# Side-chain recognition between a minibinder and human neuroglobin

The surface covered by this 90-residue minibinder is formed by neighbouring helices of human neuroglobin, an oxygen-binding heme protein of the nervous system. Nonpolar side chains lie there among charged and polar ones.

Target sequence: MERPEPELIRQSWRAVSRSPLEHGTVLFARLFALEPDLLPLFQYNCRQFSSPEDCLSSPEFLDHIRKVMLVIDAAVTNVEDLSSLEEYLASLGRKHRAVGVKLSSFSTVGESLLYMLEKCLGPAFTPATRAAWSQLYGAVVQAMSRGWDGE

Starting binder sequence: GVKEVIEKLLELVRGLPEIKKDGEFDERLFVLMEELGEATRALSREDQKFIKKQQVKLLEIAQDIFESEELVRQAIEVLETAKKFIESRQ

Folding the sequences together gives this model.
Amino acid sequence: MERPEPELIRQSWRAVSRSPLEHGTVLFARLFALEPDLLPLFQYNCRQFSSPEDCLSSPEFLDHIRKVMLVIDAAVTNVEDLSSLEEYLASLGRKHRAVGVKLSSFSTVGESLLYMLEKCLGPAFTPATRAAWSQLYGAVVQAMSRGWDGE
Amino acid sequence: GVKEVIEKLLELVRGLPEIKKDGEFDERLFVLMEELGEATRALSREDQKFIKKQQVKLLEIAQDIFESEELVRQAIEVLETAKKFIESRQ
């Protein structure tokens, strides 16, 4: 149907990517508020976090936030054509399936992404910009969904 | 252009073993990734395709780069490959 508008995506991402860990932390704080059952899936050295606050302050989780923000950045870079990322995203999907993440949890991730963008951009987060991000994120999840093929 | 951005990325990545990853590192990284994307869009579509392949390799390496000096060396190799490709097209 409609394709994501590349300049709306690039311009809005520029504001977010100047403080990537700060905004990534907003995303994950929202994610854990909406879907608390995801917290136990984050384990480092066989240790689980006791609370979202404990998780969001840990160096290991900050590395995870950076990795997630880099994947979103790659999607923005390739907004006109995600074909170069499709195999990478499918592989990323398989890794998430292997640790017990349900594909449906990426709906909650998408809502958390939109929440973070709205908080960062305020009035600049127009309905057109929101629609563009929903379209881009939907394409990313569709590529990742190949990791659940054969279930 | 693309070469100049790659040289800045090489400088950042070569410093990784001794650098504390903090807000300044992440800001520099994401600014350079934006500059790389912008400069890459000015290339021919054939050259964009090659550079985008290198960017995906970097993304794969970045998933584990902070865990291994060998992965830092691999990232440098990918960036050097991209730089040499661009140099051969000038």
């Amino acid at each position: 149907m409609e394709r994501p508008e590349p300049e709306l995506i690039r311009q809005s991402w520029r504001a977010v990517s100047r403080s990537p860990l700060e905004h990534g932390t907003v995303l994950f704080a929202r994610l854990f508020a909406l879907e608390p059952d995801l917290l136990p899936l984050f384990q480092y050295n066989c240790r689980q976090f006791s609370s979202p606050e404990d998780c969001l302050s840990s160096p290991e989780f900050l590395d995870h936030i950076r990795k997630v923000m880099l994947v979103i950045d790659a999607a923005v870079t390739n907004v006109e054509d995600l074909s170069s990322l499709e195999e990478y995203l499918a592989s990323l999907g398989r890794k998430h399936r292997a640790v017990g993440v349900k594909l449906s949890s990426f709906s909650t991730v998408g809502e958390s992404l939109l929440y973070m963008l709205e908080k960062c951009l305020g009035p600049a987060f127009t309905p057109a910009t929101r629609a563009a991000w929903s379209q881009l994120y939907g394409a990313v999840v569709q590529a990742m969904s190949r990791g659940w093929d054969g279930e | 252009g693309v070469k100049e951005v790659i040289e800045k990325l090489l400088e950042l990545v070569r410093g990784l073993p001794e650098i504390k990853k903090d807000g300044e590192f992440d800001e520099r990284l994401f600014v350079l990734m934006e500059e790389l994307g912008e400069a890459t869009r000015a290339l021919s579509r054939e050259d964009q395709k090659f550079i985008k392949k290198q960017q995906v390799k970097l993304l794969e390496i970045a998933q584990d780069i902070f865990e291994s000096e060998e992965l830092v060396r691999q990232a440098i190799e990918v960036l050097e490959t991209a730089k040499k490709f661009i140099e051969s097209r000038q």

Every structure and ranking here comes from computation, and none reflects a measured affinity. Each variant is made from, and compared with, the best design so far, called the template. Mutations are always in the binder, which meets the target mainly through its second and third helices.

## Glutamate 34 to asparagine and glutamine 55 to glutamate

This variant ranks higher than the starting design and becomes the template. On the binder's second helix, Glu34 forms salt bridges with target Arg14 and Arg18, whereas the shorter, neutral Asn34 hydrogen-bonds to target Asp73. An amide can donate a hydrogen bond to an acid that glutamate would repel, which may explain the gain. Position 55, on the third helix, only grazes target Thr77 in either form. The binder also shifts, pairing its Glu27 with target Arg66, and neither mutation can be credited alone.

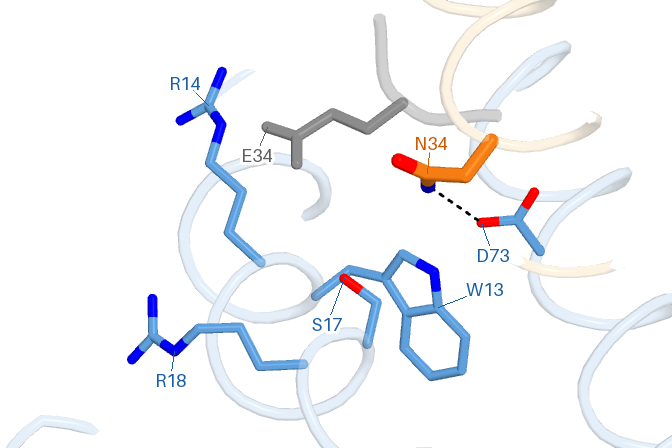
Glutamate 34 to asparagine near target Arg14, Arg18 and Asp73, with the old side chain gray, the new one orange and target residues blue. Each close-up shows one of several predicted models, with close polar atoms joined by dashes; only those that persist from model to model count as bonds in the text.

## Glutamate 27 to aspartate and alanine 42 to arginine

Predicted binding is essentially unchanged, and the template stays. The shorter acid at position 27 still reaches target Arg66, so that salt bridge seems to tolerate either length. Position 42 makes no lasting contact as alanine or arginine.

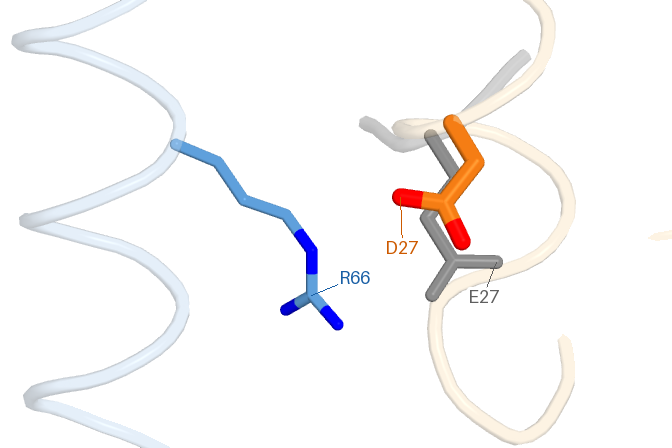
Glutamate 27 to aspartate beside target Arg66.

## Phenylalanine 30 to leucine and lysine 52 to serine

These mutations bring a large predicted loss. The binder's Phe30 lies against target Ser17, Pro20, Met69, Leu70 and Asp73. Leucine keeps the nonpolar partners but trades Ser17 and Asp73 for target Leu21 and Arg66 as the binder moves. It probably fills the site less well than a broad ring, although Ser52, newly hydrogen-bonded to target Asn78, may share responsibility.

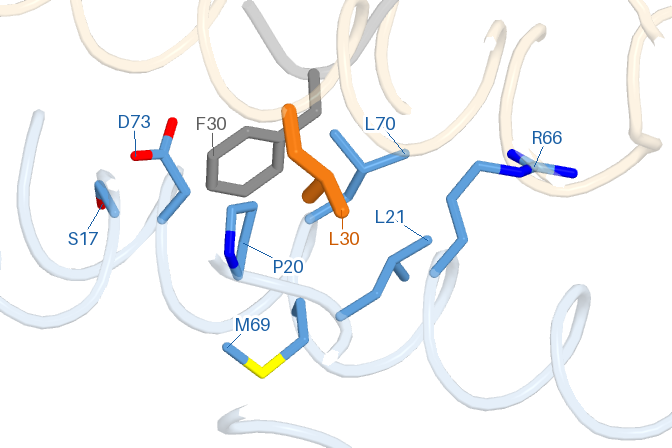
Phenylalanine 30 to leucine among target Ser17, Pro20, Met69, Leu70 and Asp73.

## Asparagine 34 to threonine and valine 56 to histidine

The variant scores far below the template. No reliable placement of the binder emerges, so the new contacts are unknown. In the template, Asn34 bonds to target Asp73 and Val56 rests against target Ser84, Leu85 and Tyr88. Threonine may be too short for the first role, or histidine too bulky and polar for the second.

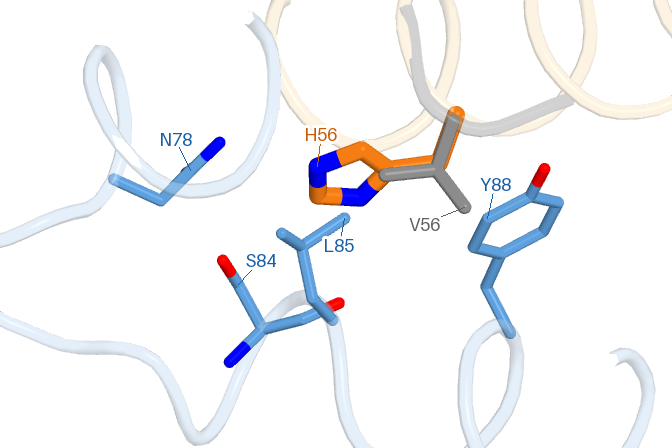
Valine 56 to histidine near target Ser84, Leu85 and Tyr88.

## Glutamate 27 to aspartate, threonine 40 to isoleucine and glutamine 63 to methionine

The modelled interface improves greatly, and all three mutations enter the template. Asp27 keeps the salt bridge to target Arg66 and now also lies against that residue. Met63 retains a backbone hydrogen bond with target Lys67 and adds packing, plausibly because methionine suits the hydrocarbon stem of lysine. Ile40 just brushes target Thr77. Since Asp27 brings no evident gain in its earlier pairing, the other mutations or the combination are likelier sources.

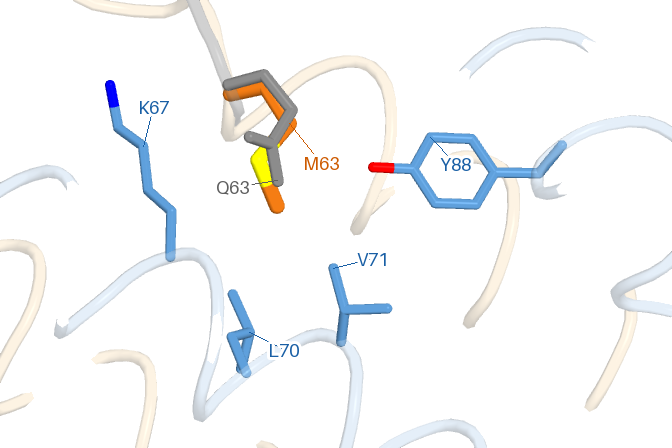
Glutamine 63 to methionine near target Lys67, Leu70, Val71 and Tyr88.

## Phenylalanine 30 to tyrosine and asparagine 34 to histidine

This pair ranks level with the template and is not retained. Tyr30 preserves most of the ring's packing and hydrogen-bonds to target Trp13 and Ser17, while His34 maintains the bond to target Asp73. Both roles appear conserved, and the added bonds may merely repay the cost of removing a hydroxyl from water.

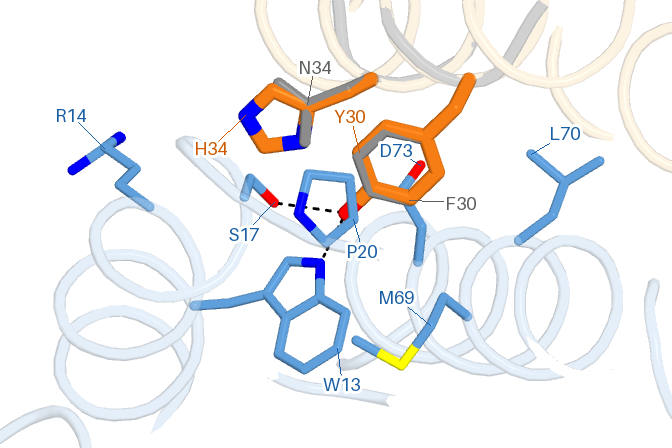
Phenylalanine 30 to tyrosine and asparagine 34 to histidine, with target Trp13, Ser17 and Asp73.

## Methionine 33 to phenylalanine, asparagine 34 to glutamine and glutamine 74 to arginine

Predicted binding is sharply reduced. Gln34, one methylene longer than asparagine, loses the hydrogen bond to target Asp73 and only skims the surface. Phe33 meets target Leu70 as methionine does, but binder Leu29 loses its contact there, perhaps displaced by the rigid ring. Position 74 has no stable target partner before or after.

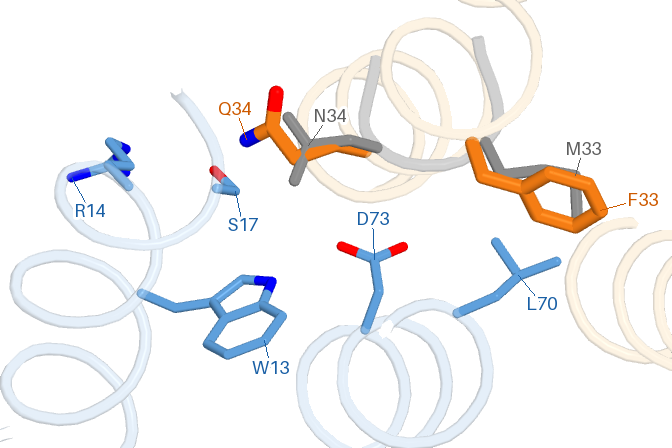
Asparagine 34 to glutamine and methionine 33 to phenylalanine near target Leu70 and Asp73.

## Asparagine 34 to glutamine and glutamate 55 to serine

A large predicted loss follows. Gln34 touches target Asp73 without a hydrogen bond. In this template Glu55 hydrogen-bonds to target Thr77 and Asn78, and the short serine reaches neither. Losing polar links from both helices at once may account for the decline.

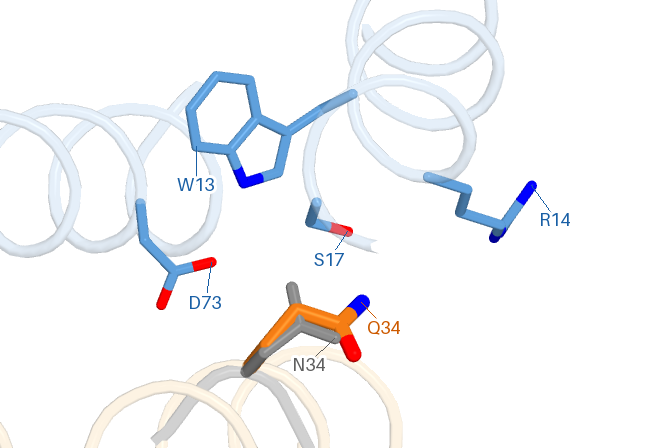
Asparagine 34 to glutamine beside target Ser17 and Asp73.

## Valine 31 to glutamate and asparagine 34 to glutamate

With these two acids the design ranks far lower. Glu34 regains its salt bridge to target Arg14 but gives up the bond to Asp73, and Glu31 finds no steady partner. Binder Asp27 also parts from target Arg66. The new charge pair apparently cannot make up for the interactions lost.

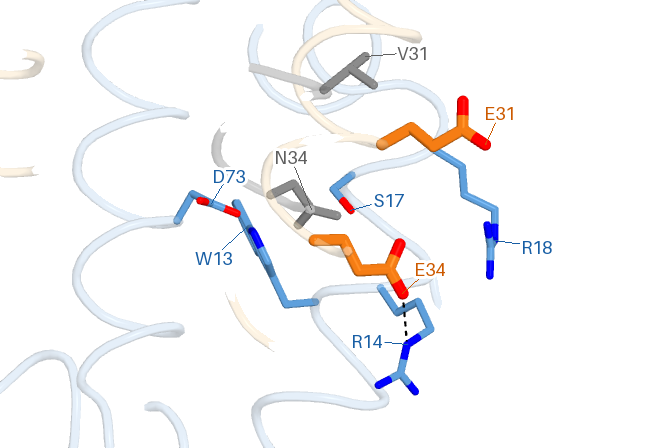
Asparagine 34 to glutamate and valine 31 to glutamate near target Arg14, Arg18 and Asp73.

## Phenylalanine 30 to leucine and asparagine 34 to glutamine

The modelled interface deteriorates. Leu30 still meets target Pro20, Met69, Leu70 and Asp73 but misses Trp13 and Ser17, and Gln34 makes no hydrogen bond to Asp73. The result again suggests a preference for a ring at position 30, though the two effects cannot be separated.

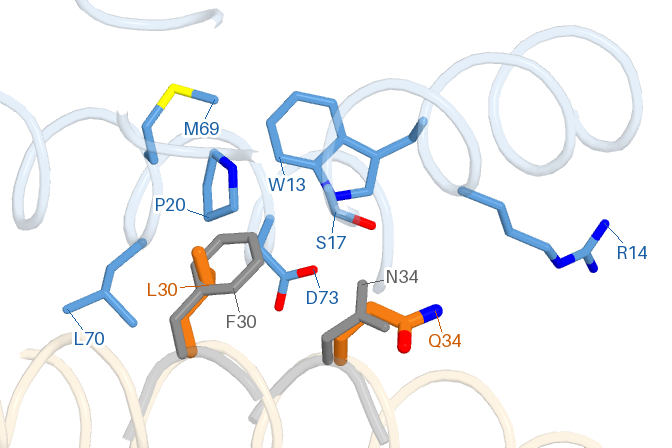
Phenylalanine 30 to leucine and asparagine 34 to glutamine among target Trp13, Ser17, Pro20 and Asp73.

## Aspartate 27 to glutamine, isoleucine 40 to leucine and arginine 41 to glutamine

This combination scores far below the template. Neutral Gln27 loses both the salt bridge and the packing with target Arg66. Gln41 replaces an approach to the like charges of target Arg10 and Arg14 with a hydrogen bond to Arg10, but forfeits a salt bridge to target Glu7. Leu40, like isoleucine, hardly reaches target Thr77. The lost charge pairs are the likeliest cause.

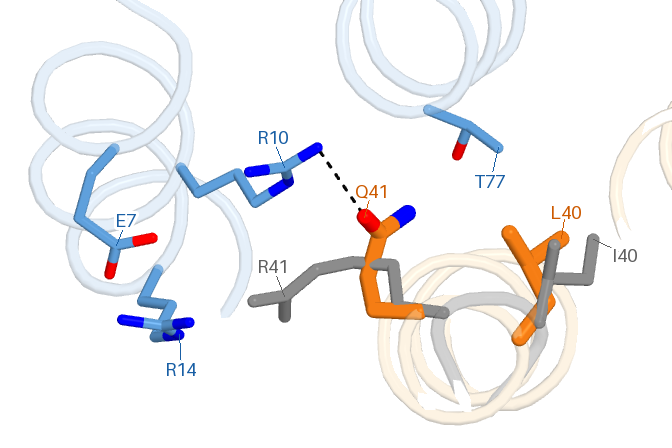
Arginine 41 to glutamine and isoleucine 40 to leucine, with target Glu7, Arg10, Arg14 and Thr77.

## Glutamate 38 to tyrosine, lysine 53 to tyrosine and methionine 63 to tyrosine

The three tyrosines reduce predicted binding. Tyr38 lies against target Arg10 and Arg14 and bonds to the Arg10 backbone, at the expense of the salt bridge to Arg14. Tyr63 still touches target Lys67 but lacks the backbone hydrogen bond, and Tyr53 has no regular partner. Aromatic bulk seems a poor exchange for those polar interactions.

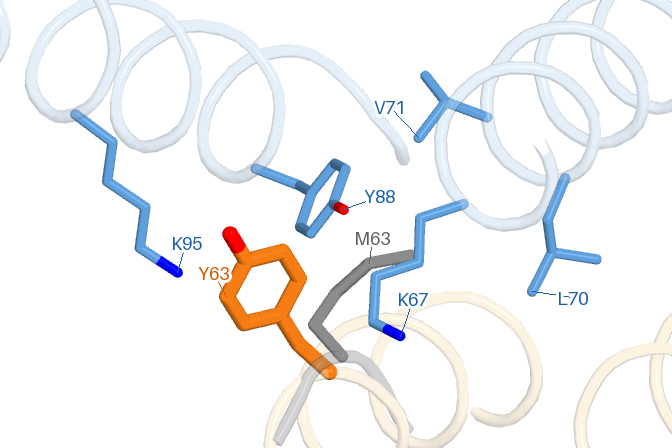
Methionine 63 to tyrosine near target Lys67, Tyr88 and Lys95.

## Asparagine 34 to glutamine and glutamate 55 to histidine

The ranking hardly moves, so the template is kept. Here Gln34 hydrogen-bonds to target Ser17 while touching Asp73. His55 loses glutamate's hydrogen bonds but stays against target Thr77 and removes a negative charge near Asp73. These compensations may explain why glutamine is tolerated in this pairing.

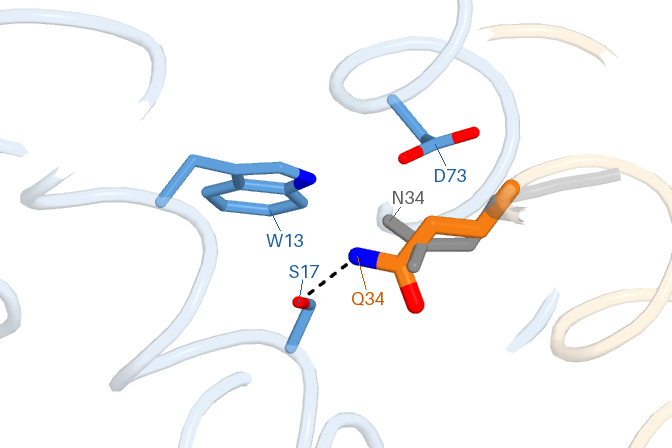
Asparagine 34 to glutamine with target Trp13, Ser17 and Asp73.

## Methionine 33 to phenylalanine and asparagine 34 to glutamate

The predicted loss is large. Glu34 abandons target Asp73 for a hydrogen bond to Ser17 and a salt bridge to Arg18. Phe33 keeps contact with target Leu70, while binder Leu29 again loses it. Each mutation also appears in another poorly ranked variant, so either could be costly.

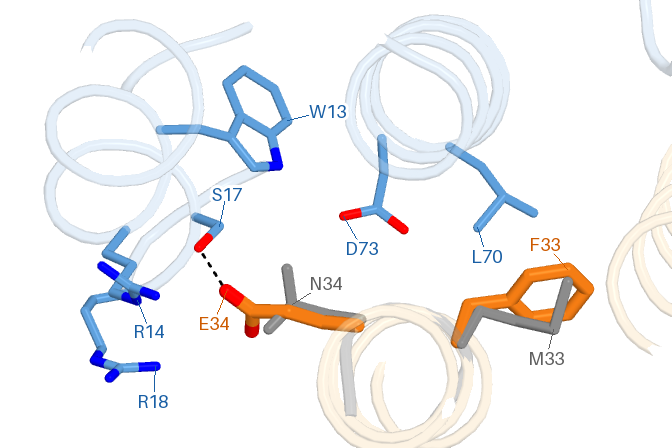
Asparagine 34 to glutamate and methionine 33 to phenylalanine near target Ser17, Arg18, Leu70 and Asp73.

## Aspartate 26 to tyrosine and glutamate 55 to arginine

A slight predicted gain makes this variant the template. Asp26 sits close to the like charge of target Asp63, whereas Tyr26 avoids that repulsion and extends its packing from target Arg66 to Lys67. Arg55 turns an unfavorable approach to target Asp73 into a salt bridge and keeps a hydrogen bond to Thr77. Better charge matching at either position could supply the small advantage.

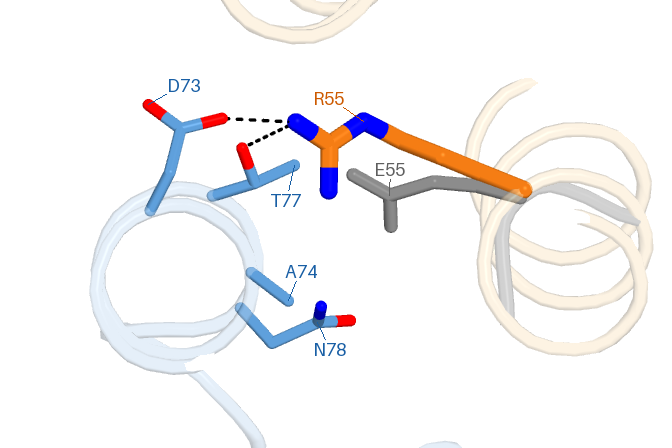
Glutamate 55 to arginine beside target Asp73, Thr77 and Asn78.

## Phenylalanine 30 to threonine and arginine 41 to tryptophan

This design ranks lower. Of the broad target patch under Phe30, the small, polar threonine reaches only Pro20. Trp41 spreads over target Arg10, Val79 and Glu80, but this peripheral packing probably cannot replace a central aromatic ring.

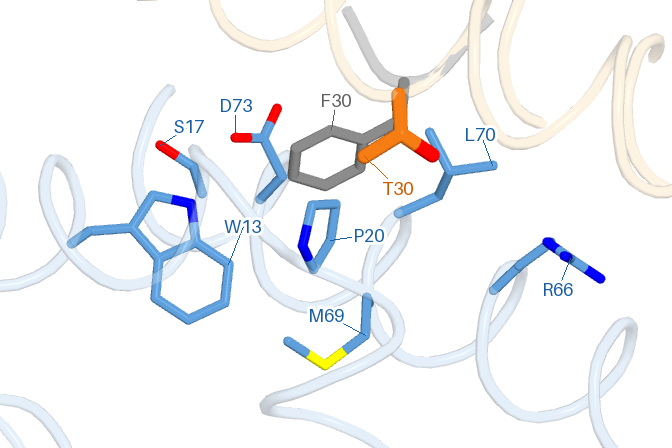
Phenylalanine 30 to threonine among target Trp13, Pro20, Met69 and Leu70.

## Glycine 23 to glutamate, glutamate 38 to aspartate and arginine 55 to leucine

Predicted binding stays about the same, and the template stands. Glu23 gains packing against target Arg66 but approaches the like charge of Asp63. Asp38 and Leu55 lose the salt bridges to target Arg14 and Asp73, respectively, while binder Arg41 gains one to target Glu7. The lost pairs may be modest contributors, or the new contacts may offset them.

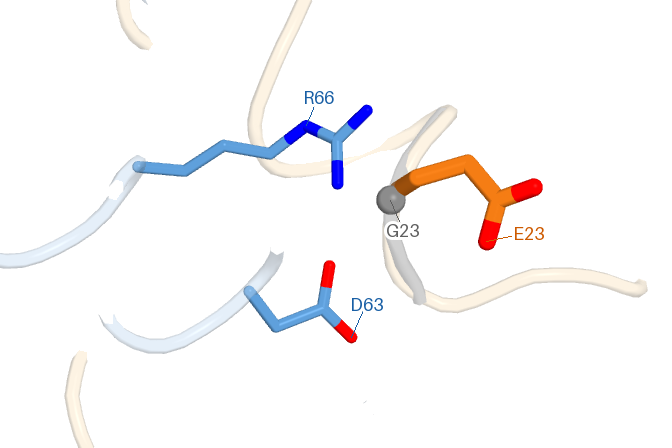
Glycine 23 to glutamate near target Asp63 and Arg66.

## Lysine 8 to arginine, asparagine 34 to glutamine and arginine 55 to serine

The variant scores on a par with the template and is not carried forward. Position 8, on the first helix, has no steady target contact. Gln34 bonds to target Ser17 instead of Asp73, and Ser55 loses hold of target Asp73 and Thr77. Gln34 with Ser55 gives a large predicted loss on the previous template, so context evidently matters. The Ser17 bond or binder Tyr26 may help, but the contacts do not settle this.

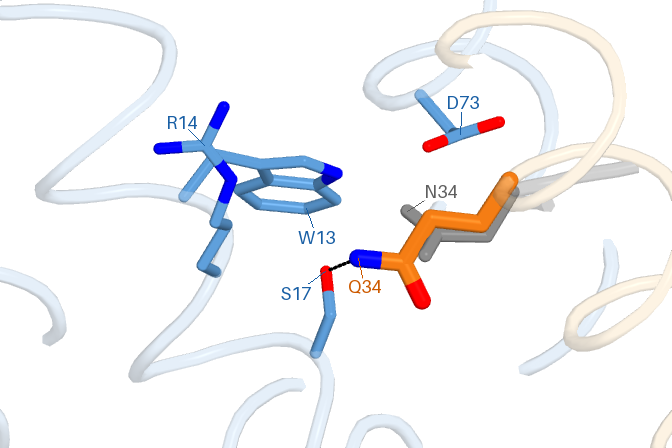
Asparagine 34 to glutamine near target Trp13, Arg14, Ser17 and Asp73.

## The resulting design

The best design overall ranks far above the start. It carries aspartate 26 to tyrosine, glutamate 27 to aspartate, glutamate 34 to asparagine, threonine 40 to isoleucine, glutamine 55 to arginine and glutamine 63 to methionine.

Final binder sequence: GVKEVIEKLLELVRGLPEIKKDGEFYDRLFVLMNELGEAIRALSREDQKFIKKQRVKLLEIAMDIFESEELVRQAIEVLETAKKFIESRQ

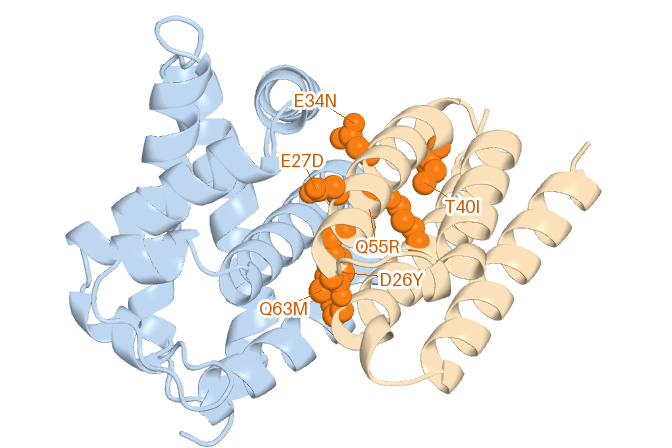
The final complex, with neuroglobin pale blue, the binder pale orange and side chains that differ from the start as orange spheres.

## What neuroglobin asks of a binder

The predictions favor a nonpolar centre built around an aromatic ring at binder position 30, either phenylalanine or tyrosine, over target Pro20, Met69 and Leu70. Binder Leu29, Met33 and Leu59 also gather on target Leu70, compact Val56 meets target Leu85, and Met63 lies against target Lys67.

Around this centre, they favor an acid at position 27 for target Arg66 and a hydrogen-bond donor, asparagine or histidine, at position 34 for target Asp73. Glutamine there holds its rank only in variants where it bonds to target Ser17. Tyr26 with Arg55 adds a slight predicted advantage, although position 55 accepts several other side chains in the right context.

Variants rank lower when they shrink the side chain at 30, place glutamate at 34 or phenylalanine at 33, remove the charges at 27 and 41 together, or combine Thr34 with His56. Because the mutations come in groups, these preferences are inferences, firmest where several variants agree.